# Fitting a nanobody to a Streptomyces ANTAR domain-containing protein

The chemical problem at this site is how to cover exposed methionine, leucine and valine side chains without stranding the charged groups around them. The surface is mostly helical and belongs to an ANTAR domain-containing protein from Streptomyces.

Target: MDRTVTTHGERQEWWKLTVELSGPDAAAGRELAELRAENEKLRRTAAGRMVIERALGMVSALVPCTGRRARTLLVDVAQHCDVSLRVVAAALVAGGEGEALPDGMRHELSRALRRFHATERH

Starting nanobody: EVQLVESGGGLVQPGGSLTLSCAASGFTSSNGNDAWYRQAPGKKRELVAGIYLFGIITYMDSVKGRFTISRDNAKNSVYLQMNSLRAEDTAVYYCARIELFGGFIYSKLHWGQGTLVTVSS

All structures here are modelled, so every effect on binding is a prediction rather than a measurement. Numbering runs sequentially along each chain, not by an antibody scheme. Each variant is built on and compared with the template, meaning the best design so far.

1. Phe104Gly is predicted to be very damaging. This CDR3 phenylalanine lies against target Arg54, Met58, Val93, Gly96 and Glu97. With glycine there is no reliable pose, probably because the loop loses a broad packing surface and becomes more flexible.

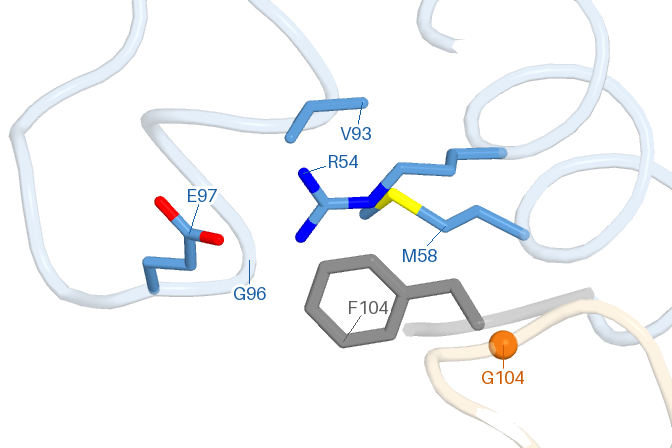
Phe104Gly laid onto the template's pose, with the old residue gray, the new one orange, and target Arg54, Met58, Val93, Gly96 and Glu97 blue. Throughout, dashed lines are the polar contacts of just the one model drawn; only those that persist from model to model count as bonds in the text.

2. Leu100Trp+Phe104Arg ranks lower. Binder Leu100 normally touches target Met58 and Ala61, beside the phenylalanine's patch. The variant cannot be placed confidently, and either added bulk or added charge could be responsible.

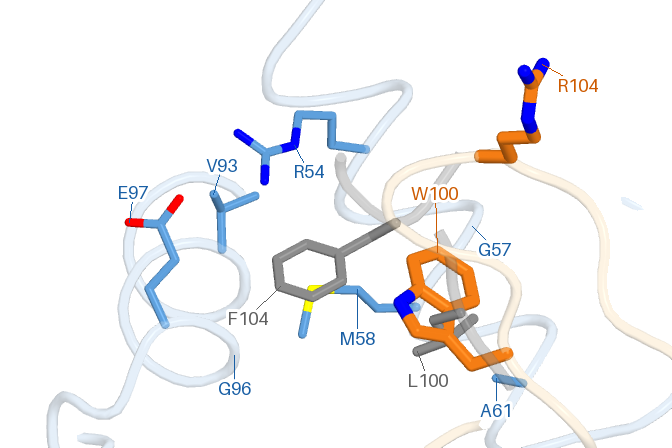
Leu100Trp+Phe104Arg with target Arg54, Met58, Ala61 and Val93.

3. Tyr52Asn brings a large predicted loss. The CDR2 tyrosine rests on target Leu62, and without it the pose is uncertain. Asparagine is presumably too short and polar to cover a leucine.

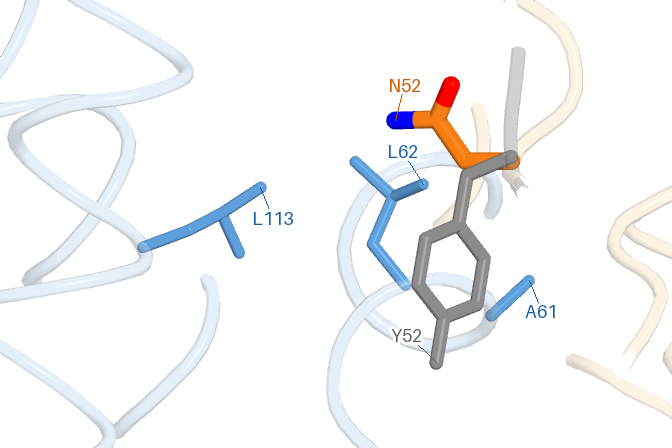
Tyr52Asn overlaid on the template's pose, with target Ala61, Leu62 and Leu113.

4. For Leu53Glu, the predicted effect is negative. The leucine only grazes target Met58 and Leu62, yet the variant has no convincing pose. A carboxylate may be costly to desolvate beside these nonpolar groups.

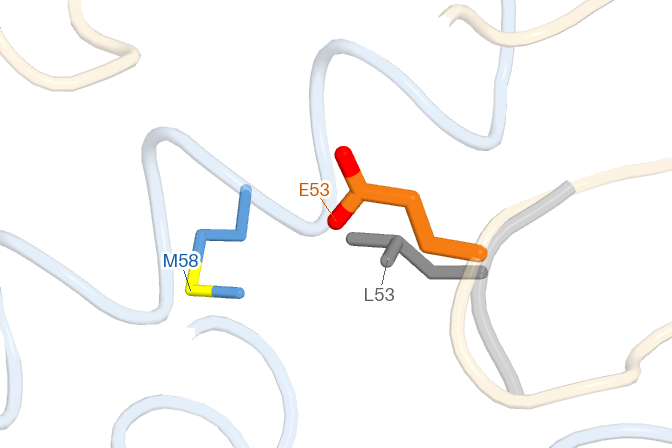
Leu53Glu with target Met58.

5. Ile56Thr is predicted to be advantageous and becomes the template. Threonine keeps this CDR2 position against target Leu109 and Leu113 and adds Ser110, a mixed surface that plausibly suits its methyl and hydroxyl. Binder Asn33 and Tyr37 also gain hydrogen bonds to the target backbone at Met58 and Leu62, respectively, while binder Leu100 leaves target Ala61.

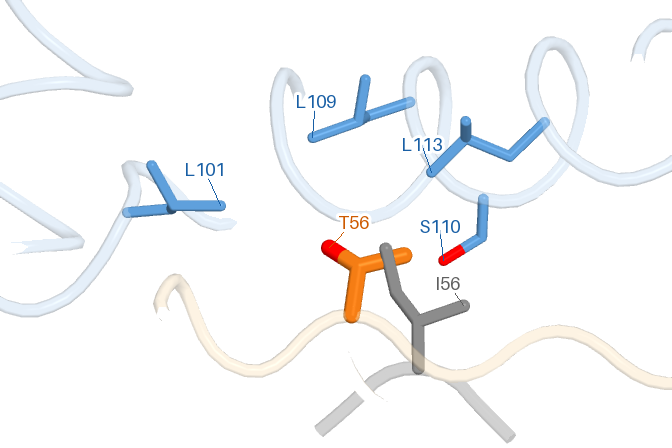
Ile56Thr with target Leu101, Leu109, Ser110 and Leu113.

6. With Phe54Tyr+Phe104Val+Ile105Arg, the modelled interaction gets much weaker. In the template, Phe54 sits among target Met58, Val59, Leu92, Gly95 and Leu109, and binder Ile105 meets target Glu53 and Arg54. No dependable pose remains. A hydroxyl in a greasy pocket, a missing CDR3 ring and a new positive charge are all suspects.

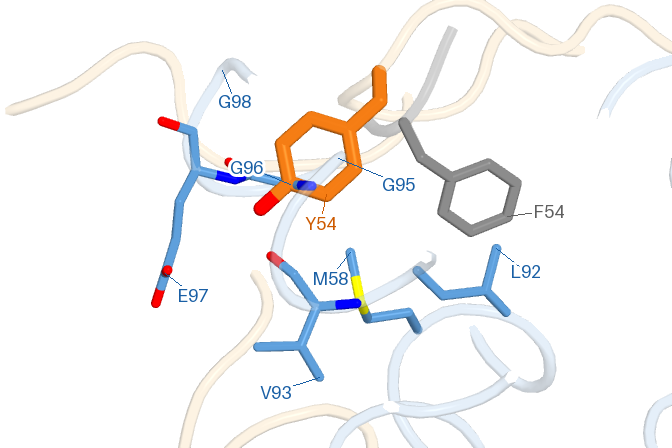
Phe54Tyr overlaid on the template's pose, with target Met58, Leu92 and Gly95.

7. Thr58Tyr+Phe104Gln ranks far lower. It enlarges a residue touching target His117 and replaces the ring over target Met58 and Val93 with a polar amide. The binding mode becomes uncertain, which fits a need for that ring, although the tyrosine may contribute.

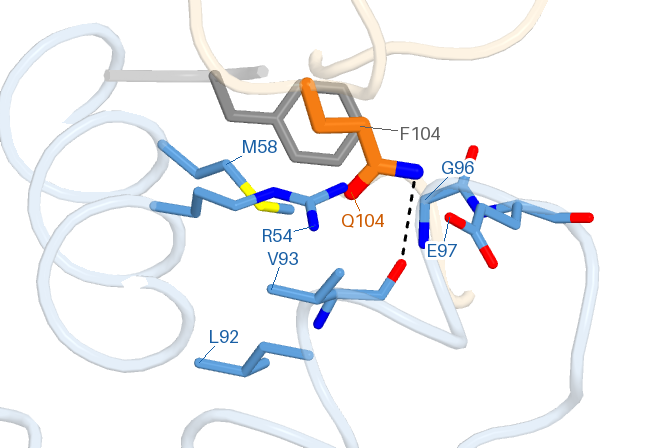
Phe104Gln with target Arg54, Met58, Val93 and Glu97.

8. Phe54Trp+Thr58Val+Tyr106Arg gives a predicted gain, and all three mutations carry forward. Tryptophan keeps the phenylalanine's partners and also reaches target Leu101. Valine retains target His117 and adds Leu113, while binder position 106 has no steady contact before or after. Fuller nonpolar packing is a likely explanation, though binder Tyr52 and Leu53 lose target Met58 and no mutation is tested alone.

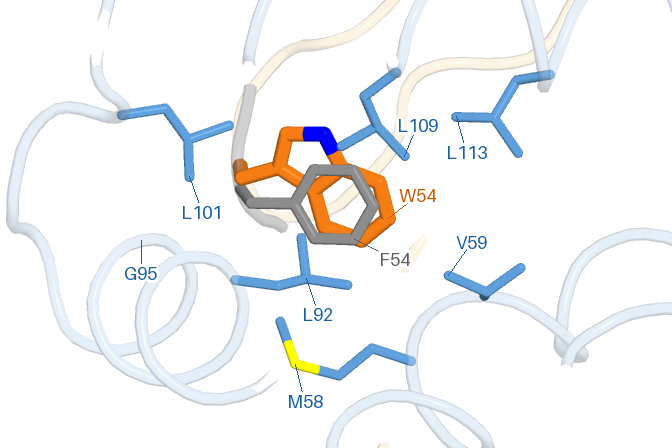
Phe54Trp with target Met58, Val59, Leu92, Leu101 and Leu109.

9. Thr56Val+Phe104Leu is predicted to be damaging. Leucine keeps target Met58 and Gly96 but misses Val93 and Glu97, suggesting that hydrophobicity cannot replace the ring's breadth. Valine trades target Leu113 for Arg106 and Leu109, and binder Tyr37 loses its hydrogen bond.

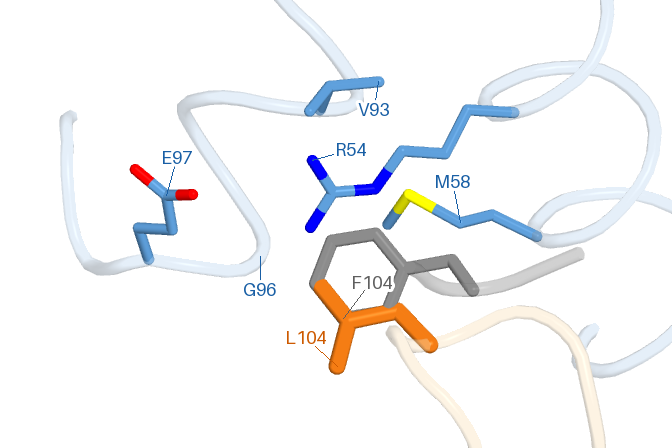
Phe104Leu with target Met58, Val93, Gly96 and Glu97.

10. Asn31Arg is predicted to be tolerated, and the template stays. The CDR1 asparagine has no lasting contact, and arginine merely brushes target Glu97, apparently too loosely for the opposite charges to matter.

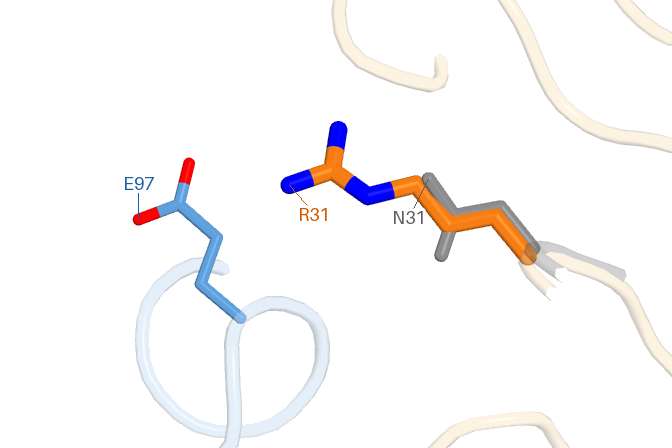
Asn31Arg with target Glu97.

11. The predicted effect of Trp54Tyr+Thr56Ile is strongly negative. Tyrosine hydrogen-bonds to the backbone of target Leu92 but gives up Met58 and Val59. Isoleucine reverses variant 5, and the hydrogen bonds from binder Asn33 and Tyr37 disappear. One new polar contact seems a poor exchange for these losses.

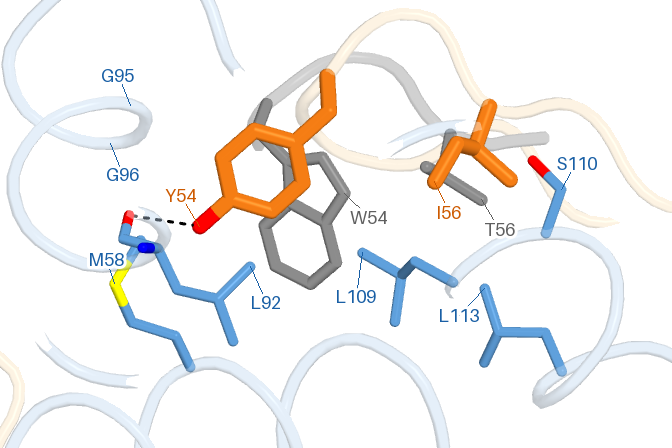
Trp54Tyr+Thr56Ile with target Met58, Leu92, Ser110 and Leu113.

12. Ile105Thr+Leu109Glu ranks higher and is the new template. Like isoleucine, threonine lies against target Glu53 and Arg54, charged neighbors that may prefer a more polar partner. Binder position 109 makes no stable contact in either form. Elsewhere, binder Leu47 gains target Val63, while binder Asn33 loses target Met58 and Leu62. The contacts do not clearly explain the improvement.

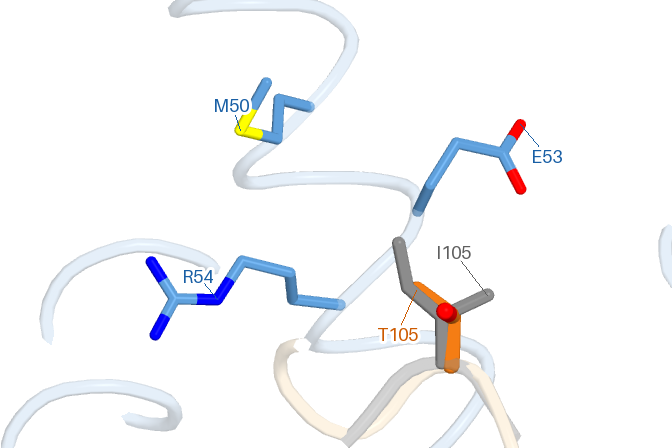
Ile105Thr with target Met50, Glu53 and Arg54.

13. Asp34Tyr ranks about the same and is not kept. Both side chains only skim target Leu62, so the ring apparently finds little to cover.

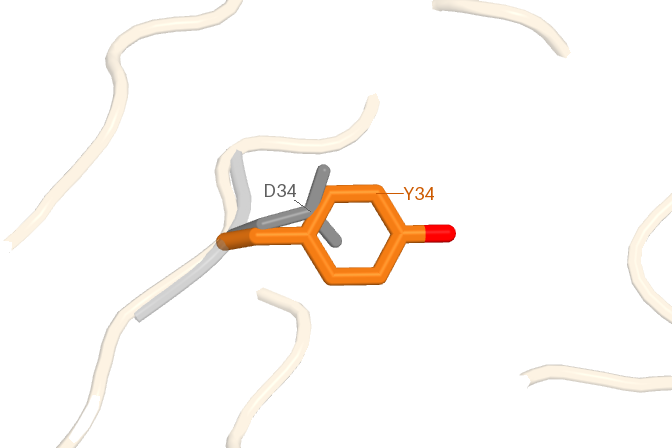
Asp34Tyr, with no target residue near enough to draw.

14. Tyr52Leu+Leu53Ser produces a large predicted loss. By now binder Tyr52 covers target Val59, Leu62 and Leu113 and hydrogen-bonds to His117, while binder Leu53 touches target Gly96. The variant has no trustworthy pose. Together with variant 3, this suggests the tyrosine matters, though serine may share the blame.

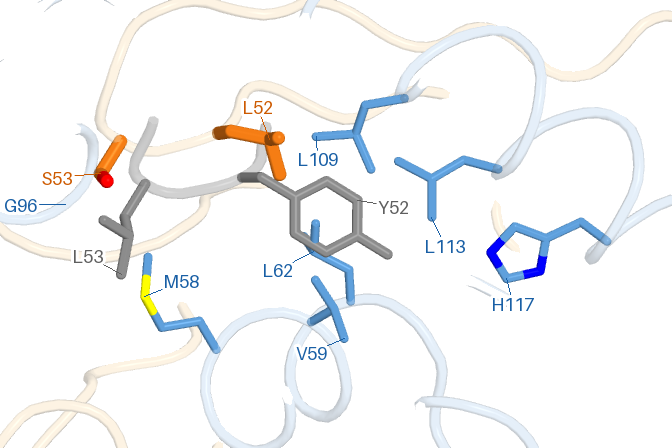
Tyr52Leu+Leu53Ser with target Val59, Leu62, Gly96, Leu113 and His117.

15. Leu53His+Val58Thr makes the modelled interaction much weaker. Both residues add hydrogen bonds, histidine to the backbone of target Gly96 and threonine to target His117. However, threonine lacks valine's contact with target Leu113, and hydrogen bonds to target Ser110 and Arg114 vanish. Binder Lys64 also approaches the like charge of target Arg114. The new bonds seem to cost the surrounding fit more than they return.

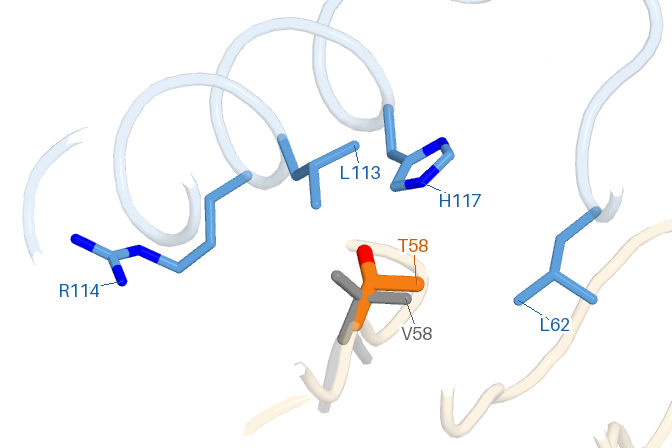
Val58Thr with target Leu62, Leu113, Arg114 and His117.

16. Thr56Val+Phe104Leu+Lys108Thr is a predicted loss. Valine cannot make threonine's hydrogen bond to target Ser110, leucine retains only target Gly96, and the pose shifts. Binder position 108 has no persistent contact either way, and changing it does not rescue the pair from variant 9.

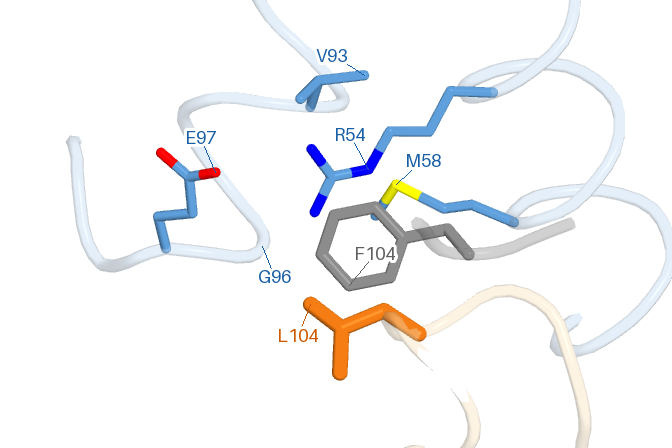
Phe104Leu with target Arg54, Met58, Val93 and Gly96.

17. Trp54Arg is predicted to be severely damaging. The template's indole nestles among target Met58, Val59, Leu92, Leu109 and Leu113. Arginine yields no credible pose, probably because these side chains cannot compensate a buried charge.

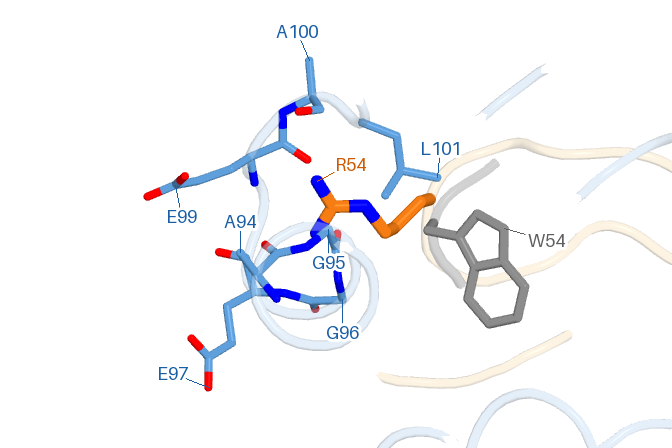
Trp54Arg overlaid on the template's pose, with target Gly95, Glu97, Glu99 and Leu101.

18. Gly55Glu+Ile98Glu ranks far lower. Binder Gly55 has no steady partner in the template, while binder Ile98 covers target Ala61. With two glutamates the pose is unresolved. Charge against the alanine, or strain in CDR2 without its glycine, could be the cause.

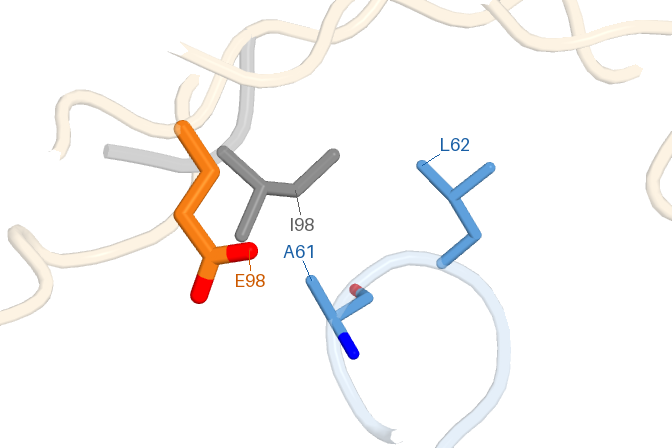
Ile98Glu with target Ala61 and Leu62.

The best design overall is variant 12, carrying Phe54Trp+Ile56Thr+Thr58Val+Ile105Thr+Tyr106Arg+Leu109Glu. It ranks far above the start, and its interface is confidently predicted.

Final nanobody: EVQLVESGGGLVQPGGSLTLSCAASGFTSSNGNDAWYRQAPGKKRELVAGIYLWGTIVYMDSVKGRFTISRDNAKNSVYLQMNSLRAEDTAVYYCARIELFGGFTRSKEHWGQGTLVTVSS

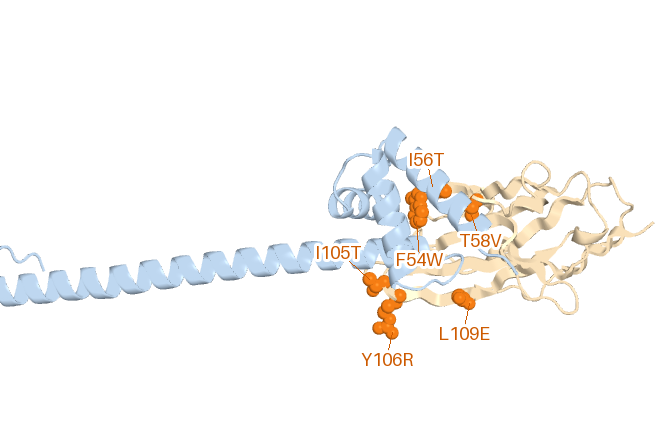
The final complex, with the target pale blue, the binder pale orange, and side chains that differ from the start as orange spheres.

For this target, the predictions favor three aromatic anchors on the binder. Trp54 fills the hydrophobic pocket around target Val59 and Leu92, Tyr52 covers target Leu62 and bonds to target His117, and Phe104 spreads across target Met58, Val93 and their neighbors.

Around these anchors, the models favor a small hydroxyl-bearing residue at binder position 56, next to target Ser110. The best design also has aliphatic side chains at 53, 58, 98 and 100 and threonine at 105, although most of that evidence comes from combined mutations. Hydrogen bonds from binder Tyr37 and the backbone of binder Ile57 and Gly103 complete the interface.

The predictions argue against shrinking the anchors, placing charges on the nonpolar surface, or trading established packing for a new hydrogen bond. Larger side chains at binder positions 31 and 34 bring no expected benefit.